Designing an antibody Fv against a Streptomyces peptidase inhibitor

The starting design is an antibody Fv that sits mainly on the loops and short strands of a peptidase inhibitor family I36 protein from Streptomyces. All structures and outcomes here come from computation, not experiment.

Target: MHDVKRRVPLLVGAALLVGGASIPAQAVDTAPHTVRVAKGQGKEACSWGVVCLYENADRNNGANAPMLLTNQNIPRLGKYAFDNKAGSVCNHTTRPVRVYERAGYKGPSETVKPAGCKNVRASFDDKASSLRFTS

Starting design: VH: QVQLVESGGGVVQPGGSLRLSCAASGFTFSKYNMHWVRQVPGKGLEWVAIISDDGDMTYYADSVQGRFTISRDNSKKTLFLRMNSLRAEDTAVYYCAKADEDGTYIAYWGQGTLVTVSS VL: DIQMTQSPSTLSASVGDRVTITCRASQGIGSYLAWYQQKPGKAPKLLIYKASSLQSGVPSRFSGSGSGTEFTLTITSLQPEDFATYYCQQYYNHYTFGQGTKVEIK

Modelled complex:
Amino acid sequence: MHDVKRRVPLLVGAALLVGGASIPAQAVDTAPHTVRVAKGQGKEACSWGVVCLYENADRNNGANAPMLLTNQNIPRLGKYAFDNKAGSVCNHTTRPVRVYERAGYKGPSETVKPAGCKNVRASFDDKASSLRFTS
Amino acid sequence: QVQLVESGGGVVQPGGSLRLSCAASGFTFSKYNMHWVRQVPGKGLEWVAIISDDGDMTYYADSVQGRFTISRDNSKKTLFLRMNSLRAEDTAVYYCAKADEDGTYIAYWGQGTLVTVSS
Amino acid sequence: DIQMTQSPSTLSASVGDRVTITCRASQGIGSYLAWYQQKPGKAPKLLIYKASSLQSGVPSRFSGSGSGTEFTLTITSLQPEDFATYYCQQYYNHYTFGQGTKVEIK
């Protein structure tokens, strides 16, 4: 239950839910840049408006584990101690996102389309180093 | 070649429920995100909901969250919108819509089905 | 949410005219913008995606331009079938339509 959403995360899905104590925010989409590392599992931990990288496959199913949430391009995941860690990705945004093996948006990549989640392919597991939204 | 045919609209009293259906043909339905968009007569367009190609992710406009449920049956190539607790402001033409190949913009629209909520 | 403001709301024009419709976003949306045409009693039809890419089957008299917060749709020689309402839509974050621009025959 619970949505955690506090202003602190800023990717707050306060606009994500209506049934709970969510706070509908006008202009939430003009809100600040959001890049956050947390522990969580499942699609409920990935609010709408962000891409989530989960350390484990299947969105960390079974136990809370590290995950990174972002609405920004990230040229170096190492800045957030998340380099070479992603096992699965959810894209809860309206834009495609591409996840790359090397920093600076270089090397082999995988695209995750809007509203999609996937496990990274085995050759890519634990190799993601950057990501960006593409058109 | 893409065809989206909505059905299930009609007149219903406030507080009532309806289920809209959209039959899809002319494309591989299971590969595309799908949307519902509505248009109040004489007004502009309002996005209502999206569902991912595999049906695992759904997201709703604030105005309908908690009252409407989008779903799909990929084996029957059909998109649904179940609408509960209907209000007068839900009166609109409801369009089934298909995303582009990358899941970003709406590429094709059905012809719409009218829902009228009045006593 | 990102608000999309179109101008003008209504525009009167003659066949052969050059018509320009503008759309402004309340924040930067890159090129994540589409344009739709809607005739009375009909569904919207995609004209332009990614701000400037022409959808297949759309006549070349239609063009789109802009990025960031300011966008235009141009019809270089208005035809009788172009009298319709035009909507912009952002898909940078959520999905928001402009209020529409009705192009009417003078």

Numbering is sequential along each chain. Binder residues carry a VH or VL label, and unlabelled residues belong to the target.

In CDR-H1, VH K31 and VH N33 hydrogen-bond to K113 and P114, respectively. In CDR-H2, VH D53 and VH D56 form salt bridges with K113 and R59, while VH M57 and VH Y59 cover K43, W48, H92 and A115 between them. CDR-L3 holds T94 and R95 through backbone hydrogen bonds, and VL Y32 lies against R95 and the target's C-terminus. Each trial mutates the best design so far, called the baseline.

1. Problem: Would you expect VH D56E, in CDR-H2, to destabilise the complex? Solution: Yes, the complex is predicted to be less stable. The backbone hydrogen bond to K43 survives, but the salt bridge moves from R59 to K43 and the pose shifts. The extra methylene probably places the charge less well. The baseline stands.

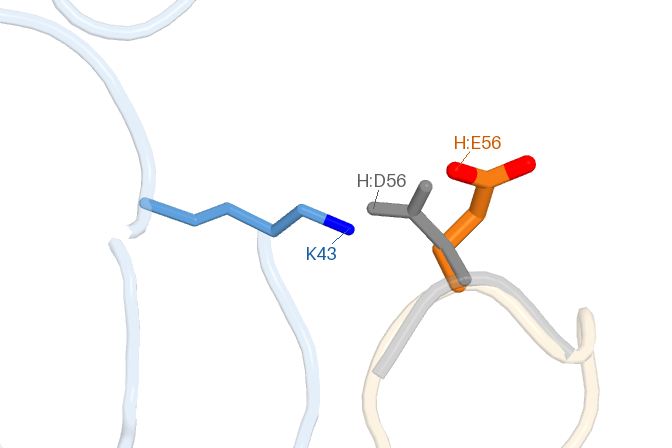
VH D56E beside target K43, with the old side chain gray, the new one orange and the target blue. In every panel, a dashed line is a polar contact in that particular model; the description keeps to bonds found in a majority of the models.

2. Problem: Does VL Y32F/Y95I improve complementarity at the interface? Solution: No, predicted binding is far worse, and the baseline stays. VL Y32 in CDR-L1 loses the hydroxyl that presumably makes its hydrogen bond to the T134 backbone, and VL Y95 in CDR-L3 loses the ring that rests on T94. The variant cannot be placed reliably, and neither mutation can be blamed alone.

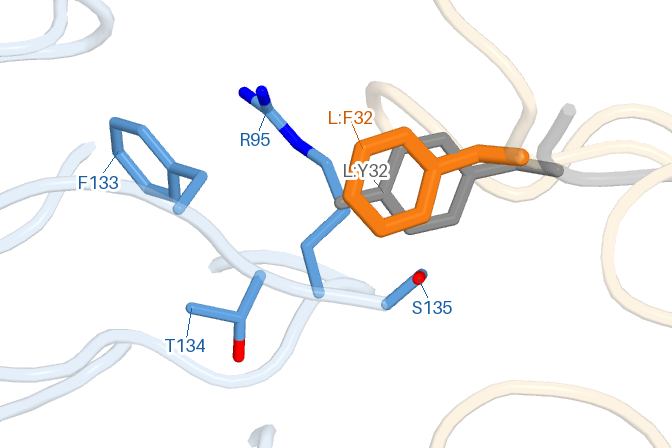
VL Y32F with target R95, F133, T134 and S135.

3. Problem: How would VH N33H/D102I with VL N93L change the interaction? Solution: It is predicted to weaken it greatly, so the mutations are dropped. In the baseline, VH N33 bonds to the P114 backbone, VH D102 in CDR-H3 only grazes the target, and the VL N93 backbone bonds to T94. A bulkier histidine may spoil the first contact, but without a dependable model the cause remains open.

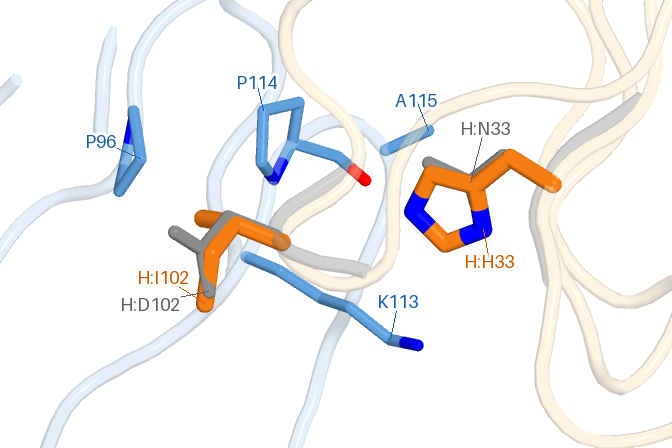
VH N33H/D102I laid onto the baseline pose, near target P96, K113, P114 and A115.

4. Problem: Suppose VL Y92F were introduced into CDR-L3. What would happen to binding? Solution: Little change is predicted, and tyrosine stays. Phenylalanine still leans on R95 and keeps the backbone bonds to T94 and R95, although the pose moves and VL N93 loses its bond to T94. The hydroxyl appears dispensable.

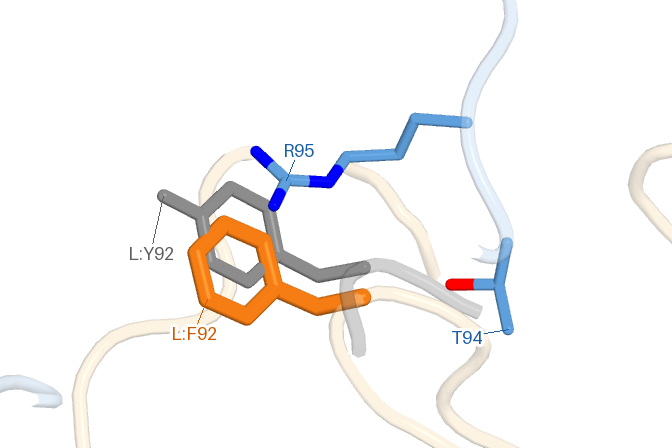
VL Y92F next to target T94 and R95.

5. Problem: Is the VH D56T variant a stronger binder than the baseline? Solution: No, it is predicted to be far weaker and is discarded. Threonine cannot form aspartate's salt bridge with R59, and no trustworthy pose emerges. Since glutamate costs less, both charge and reach seem to matter in this baseline.

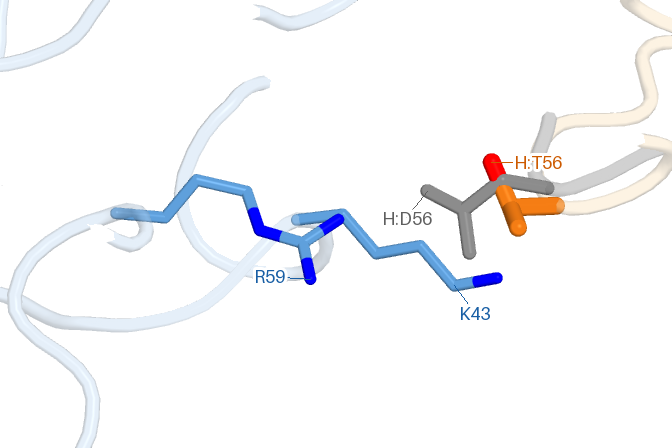
VH D56T with target K43 and R59.

6. Problem: Would you expect VL Y32F/Y92N to destabilise the complex? Solution: Yes, severe destabilisation is predicted, and the baseline holds. The pair removes the hydroxyl near T134 and one of the rings lying against R95. Either loss could matter, and the modelled pose is too uncertain to show new contacts.

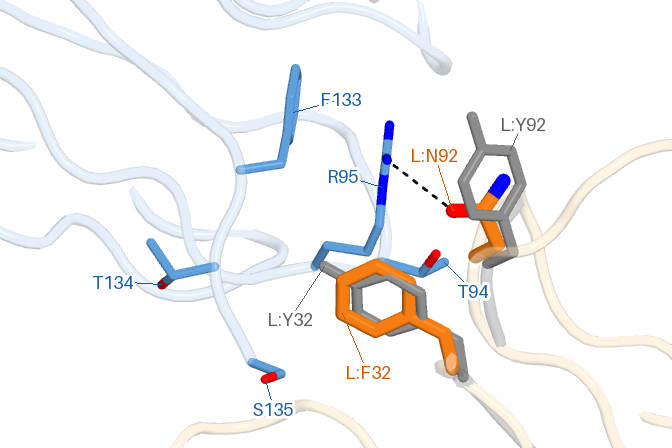
VL Y32F/Y92N among target T94, R95, F133, T134 and S135.

7. Problem: Does VL Y32T improve the fit to the target? Solution: No, computed binding worsens sharply, so tyrosine is retained. No convincing pose is found. Threonine is probably too short to span R95, T134 and S135 or to reach the T134 backbone, and this single mutation ties the loss directly to VL position 32.

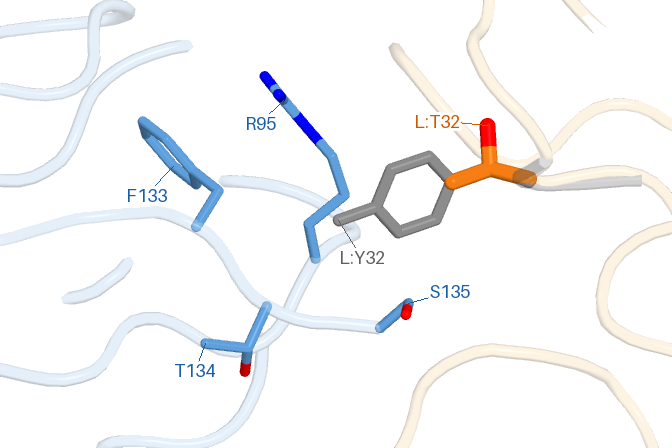
VL Y32T laid onto the baseline pose, beside target R95, F133, T134 and S135.

8. Problem: How would VH T58Q/Y59L/A99S change the interaction? Solution: It is predicted to strengthen it, and the variant becomes the baseline. In CDR-H2, VH Q58 hydrogen-bonds to K43, where the shorter threonine makes no lasting contact. VH L59 keeps tyrosine's contact with W48 and adds H92 and A115, suggesting that a branched aliphatic group suits this patch. VH position 99, in CDR-H3, has no steady partner on the target before or after. As the pose adjusts, framework VH W47 meets W48 and VL N93 releases T94. The credit belongs to the set.

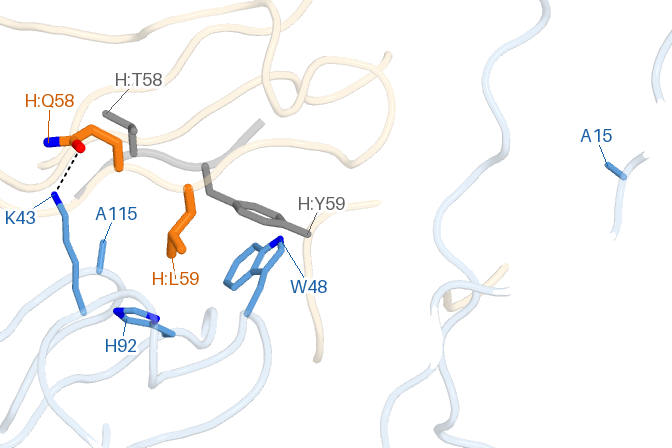
VH T58Q/Y59L with target K43, W48, H92 and A115.

9. Problem: Suppose VH D54R and VL Y91N were introduced together. What would happen to binding? Solution: It is expected to improve, and both join the baseline. In CDR-H2, the long VH R54 hydrogen-bonds to the C117 backbone, whereas aspartate has no persistent contact. In CDR-L3, VL N91 keeps its main-chain bond to T94 and adds one from its side chain to the T94 backbone. These gains apparently outweigh the loss of the salt bridge between VH D56 and R59, though their shares are unknown.

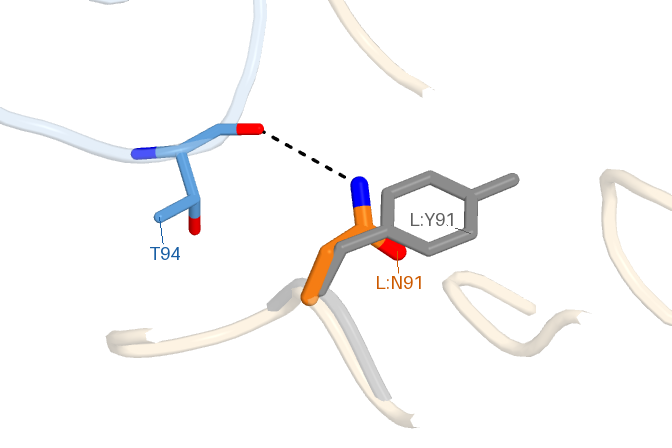
VL Y91N beside target T94, with the old binder laid onto the new pose.

10. Problem: Is the VL Y95F variant a stronger binder than the baseline? Solution: No, it is modelled as weaker and is not kept. Tyrosine now touches both W48 and T94, but phenylalanine touches only T94. The pose shifts, and VH W47 also parts from W48. The hydroxyl may help seat the binder around the target's tryptophan.

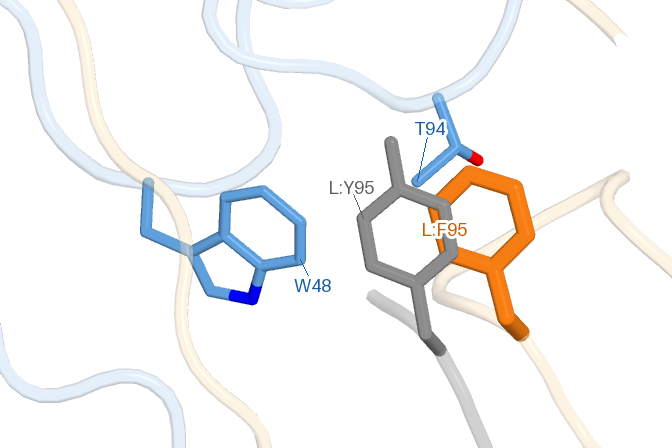
VL Y95F with target W48 and T94.

11. Problem: Would you expect VH M57N, in CDR-H2, to destabilise the complex? Solution: No, the complex is predicted to be more stable, making this the new baseline. Methionine lies across K43, H92, A115 and C117. Asparagine stays against C117 and hydrogen-bonds to H92 and the A115 backbone, so its amide seems to satisfy polar groups that methionine merely covers. Elsewhere, the VH E101 backbone gains a bond to K113, and VL N91 loses its side-chain bond to T94.

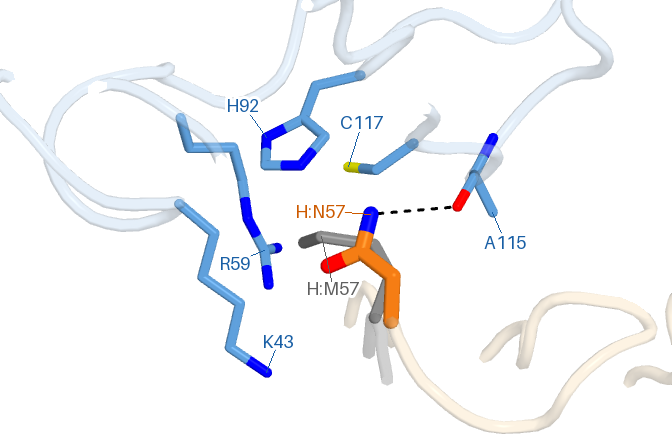
VH M57N among target K43, R59, H92, A115 and C117.

12. Problem: Does VL Y92F improve complementarity in this baseline? Solution: No, predicted binding is essentially unchanged, and the baseline stays. Either ring rests on R95, and the backbone bonds to T94 and R95 persist, as in trial 4.

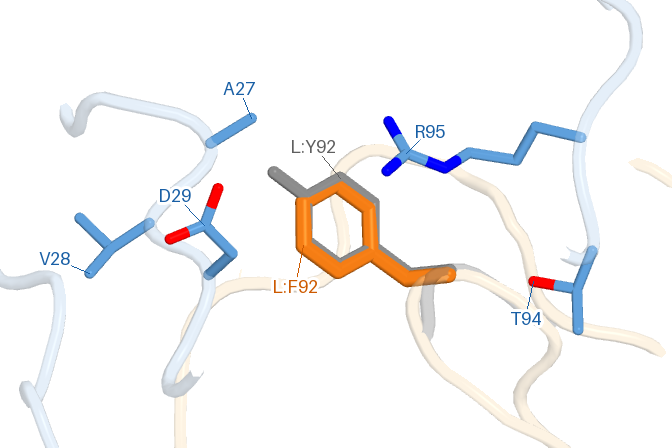
VL Y92F near target D29, T94 and R95, with the old binder laid onto the new pose.

13. Problem: How would VH E101Y, in CDR-H3, change the interaction? Solution: It is predicted to make little difference, so glutamate remains. The bond to K113 comes from the binder's backbone, which probably explains why such different side chains serve alike. Around K43, contacts are traded: VH Q58 loses its hydrogen bond, while VH D56 gains a backbone bond and VH N57 comes into contact.

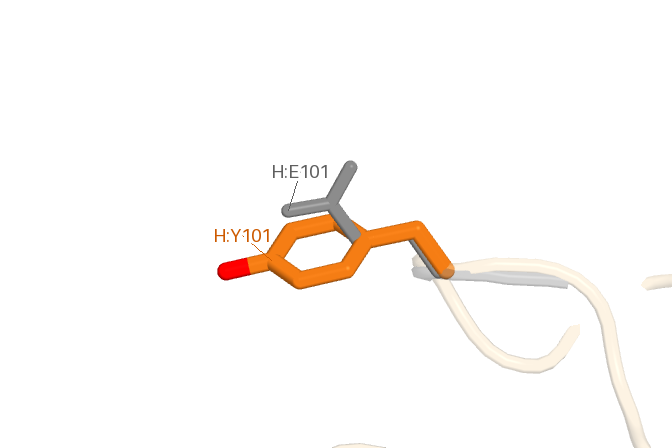
VH E101Y, with no target residue close enough to be drawn.

14. Problem: Suppose VL Y92R were introduced. What would happen to binding? Solution: Hardly any change is expected, and the mutation is not adopted. Arginine keeps the packing and backbone bond with R95, but loses the bond to T94 and puts a positive charge beside R95. VL H94 also loses a hydrogen bond to W48, while VH N57 settles against A115. The contacts do not explain why this costs so little.

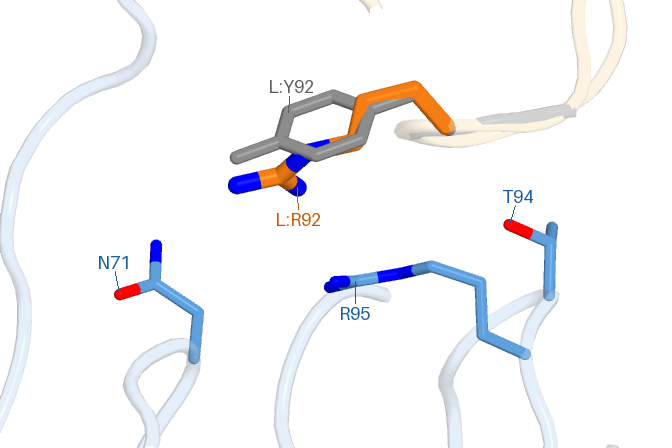
VL Y92R near target N71, T94 and R95, with the old binder laid onto the new pose.

15. Problem: Is the variant combining VH D102R/T104F with VL Y32M a stronger binder than the baseline? Solution: No, it is predicted to be much weaker and is set aside. In CDR-H3, VH R102 gives up aspartate's contact with P96 and only brushes K113, P114 and S135. VH F104 keeps threonine's contact with P96 and spreads onto R95 and S135, while VL M32 holds R95 but loses S135. VH S52 also leaves A115, and VL Y95 leaves W48. Positive charge near K113, added bulk or the missing tyrosine ring could each contribute.

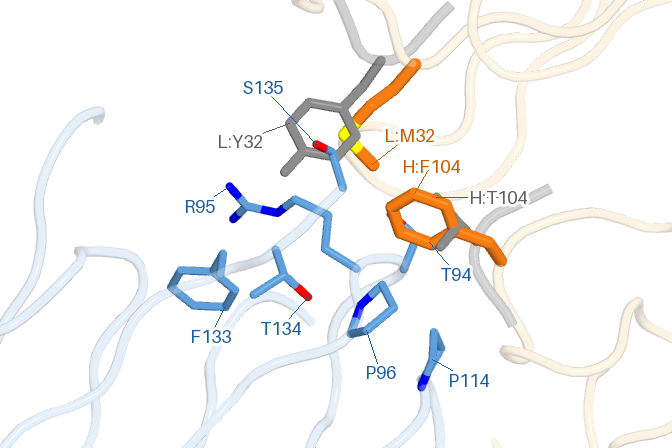
VH T104F and VL Y32M with target residues including R95, P96, P114 and S135.

16. Problem: Would you expect VH S52A with VL Y32F/Y95G to destabilise the complex? Solution: Yes, computed stability falls, and the baseline is kept. VH A52 in CDR-H2 still meets A115, and VL F32 still covers R95 and S135. VL G95, lacking a side chain, loses W48 and scarcely reaches T94. The pose shifts, with VL N93 regaining its bond to T94 and VH E101 losing its bond to K113. The glycine is a plausible cause, consistent with trial 10, but is not tested alone.

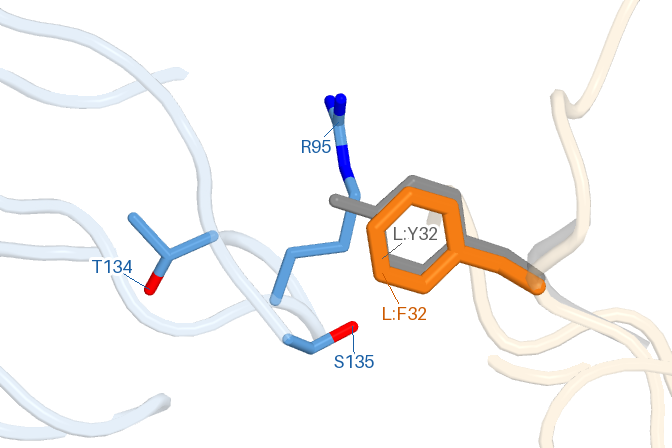
VL Y32F beside target R95, T134 and S135, with the old binder laid onto the new pose.

The best design is the baseline from trial 11, carrying VH D54R/M57N/T58Q/Y59L/A99S and VL Y91N. Its predicted binding is far better than that of the starting design, and its interface is modelled with confidence.

Final design: VH: QVQLVESGGGVVQPGGSLRLSCAASGFTFSKYNMHWVRQVPGKGLEWVAIISDRGDNQLYADSVQGRFTISRDNSKKTLFLRMNSLRAEDTAVYYCAKSDEDGTYIAYWGQGTLVTVSS VL: DIQMTQSPSTLSASVGDRVTITCRASQGIGSYLAWYQQKPGKAPKLLIYKASSLQSGVPSRFSGSGSGTEFTLTITSLQPEDFATYYCQQNYNHYTFGQGTKVEIK

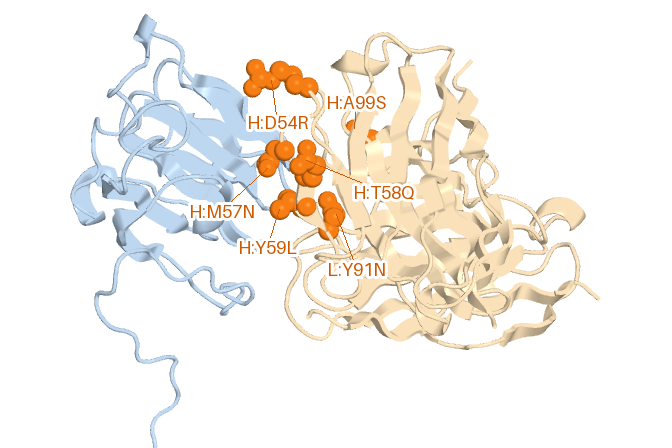
The final complex, with the target pale blue, the binder pale orange and the mutated side chains as orange spheres.

Against this target, the predictions favor polar side chains that reach exposed backbone: VH N33 for P114, VH R54 for C117, and VH N57 for A115 as well as the H92 side chain. The lysines take an acid or an amide, with VH D53 at K113 and VH Q58 at K43. W48 is best surrounded by leucine and aromatic rings, supplied by VH L59, VH W47, VL H94 and VL Y95. Of the retained mutations, only VH M57N is shown to help by itself.

At T94 and R95, the predictions favor keeping the CDR-L3 backbone bonds and the tyrosine at VL position 32. VL position 92 tolerates phenylalanine or arginine, and VH position 101 tolerates tyrosine, without gain. The predictions argue against shrinking VL Y32, replacing VL Y95 even with phenylalanine, and changing VH D56 to glutamate or threonine while it pairs with R59.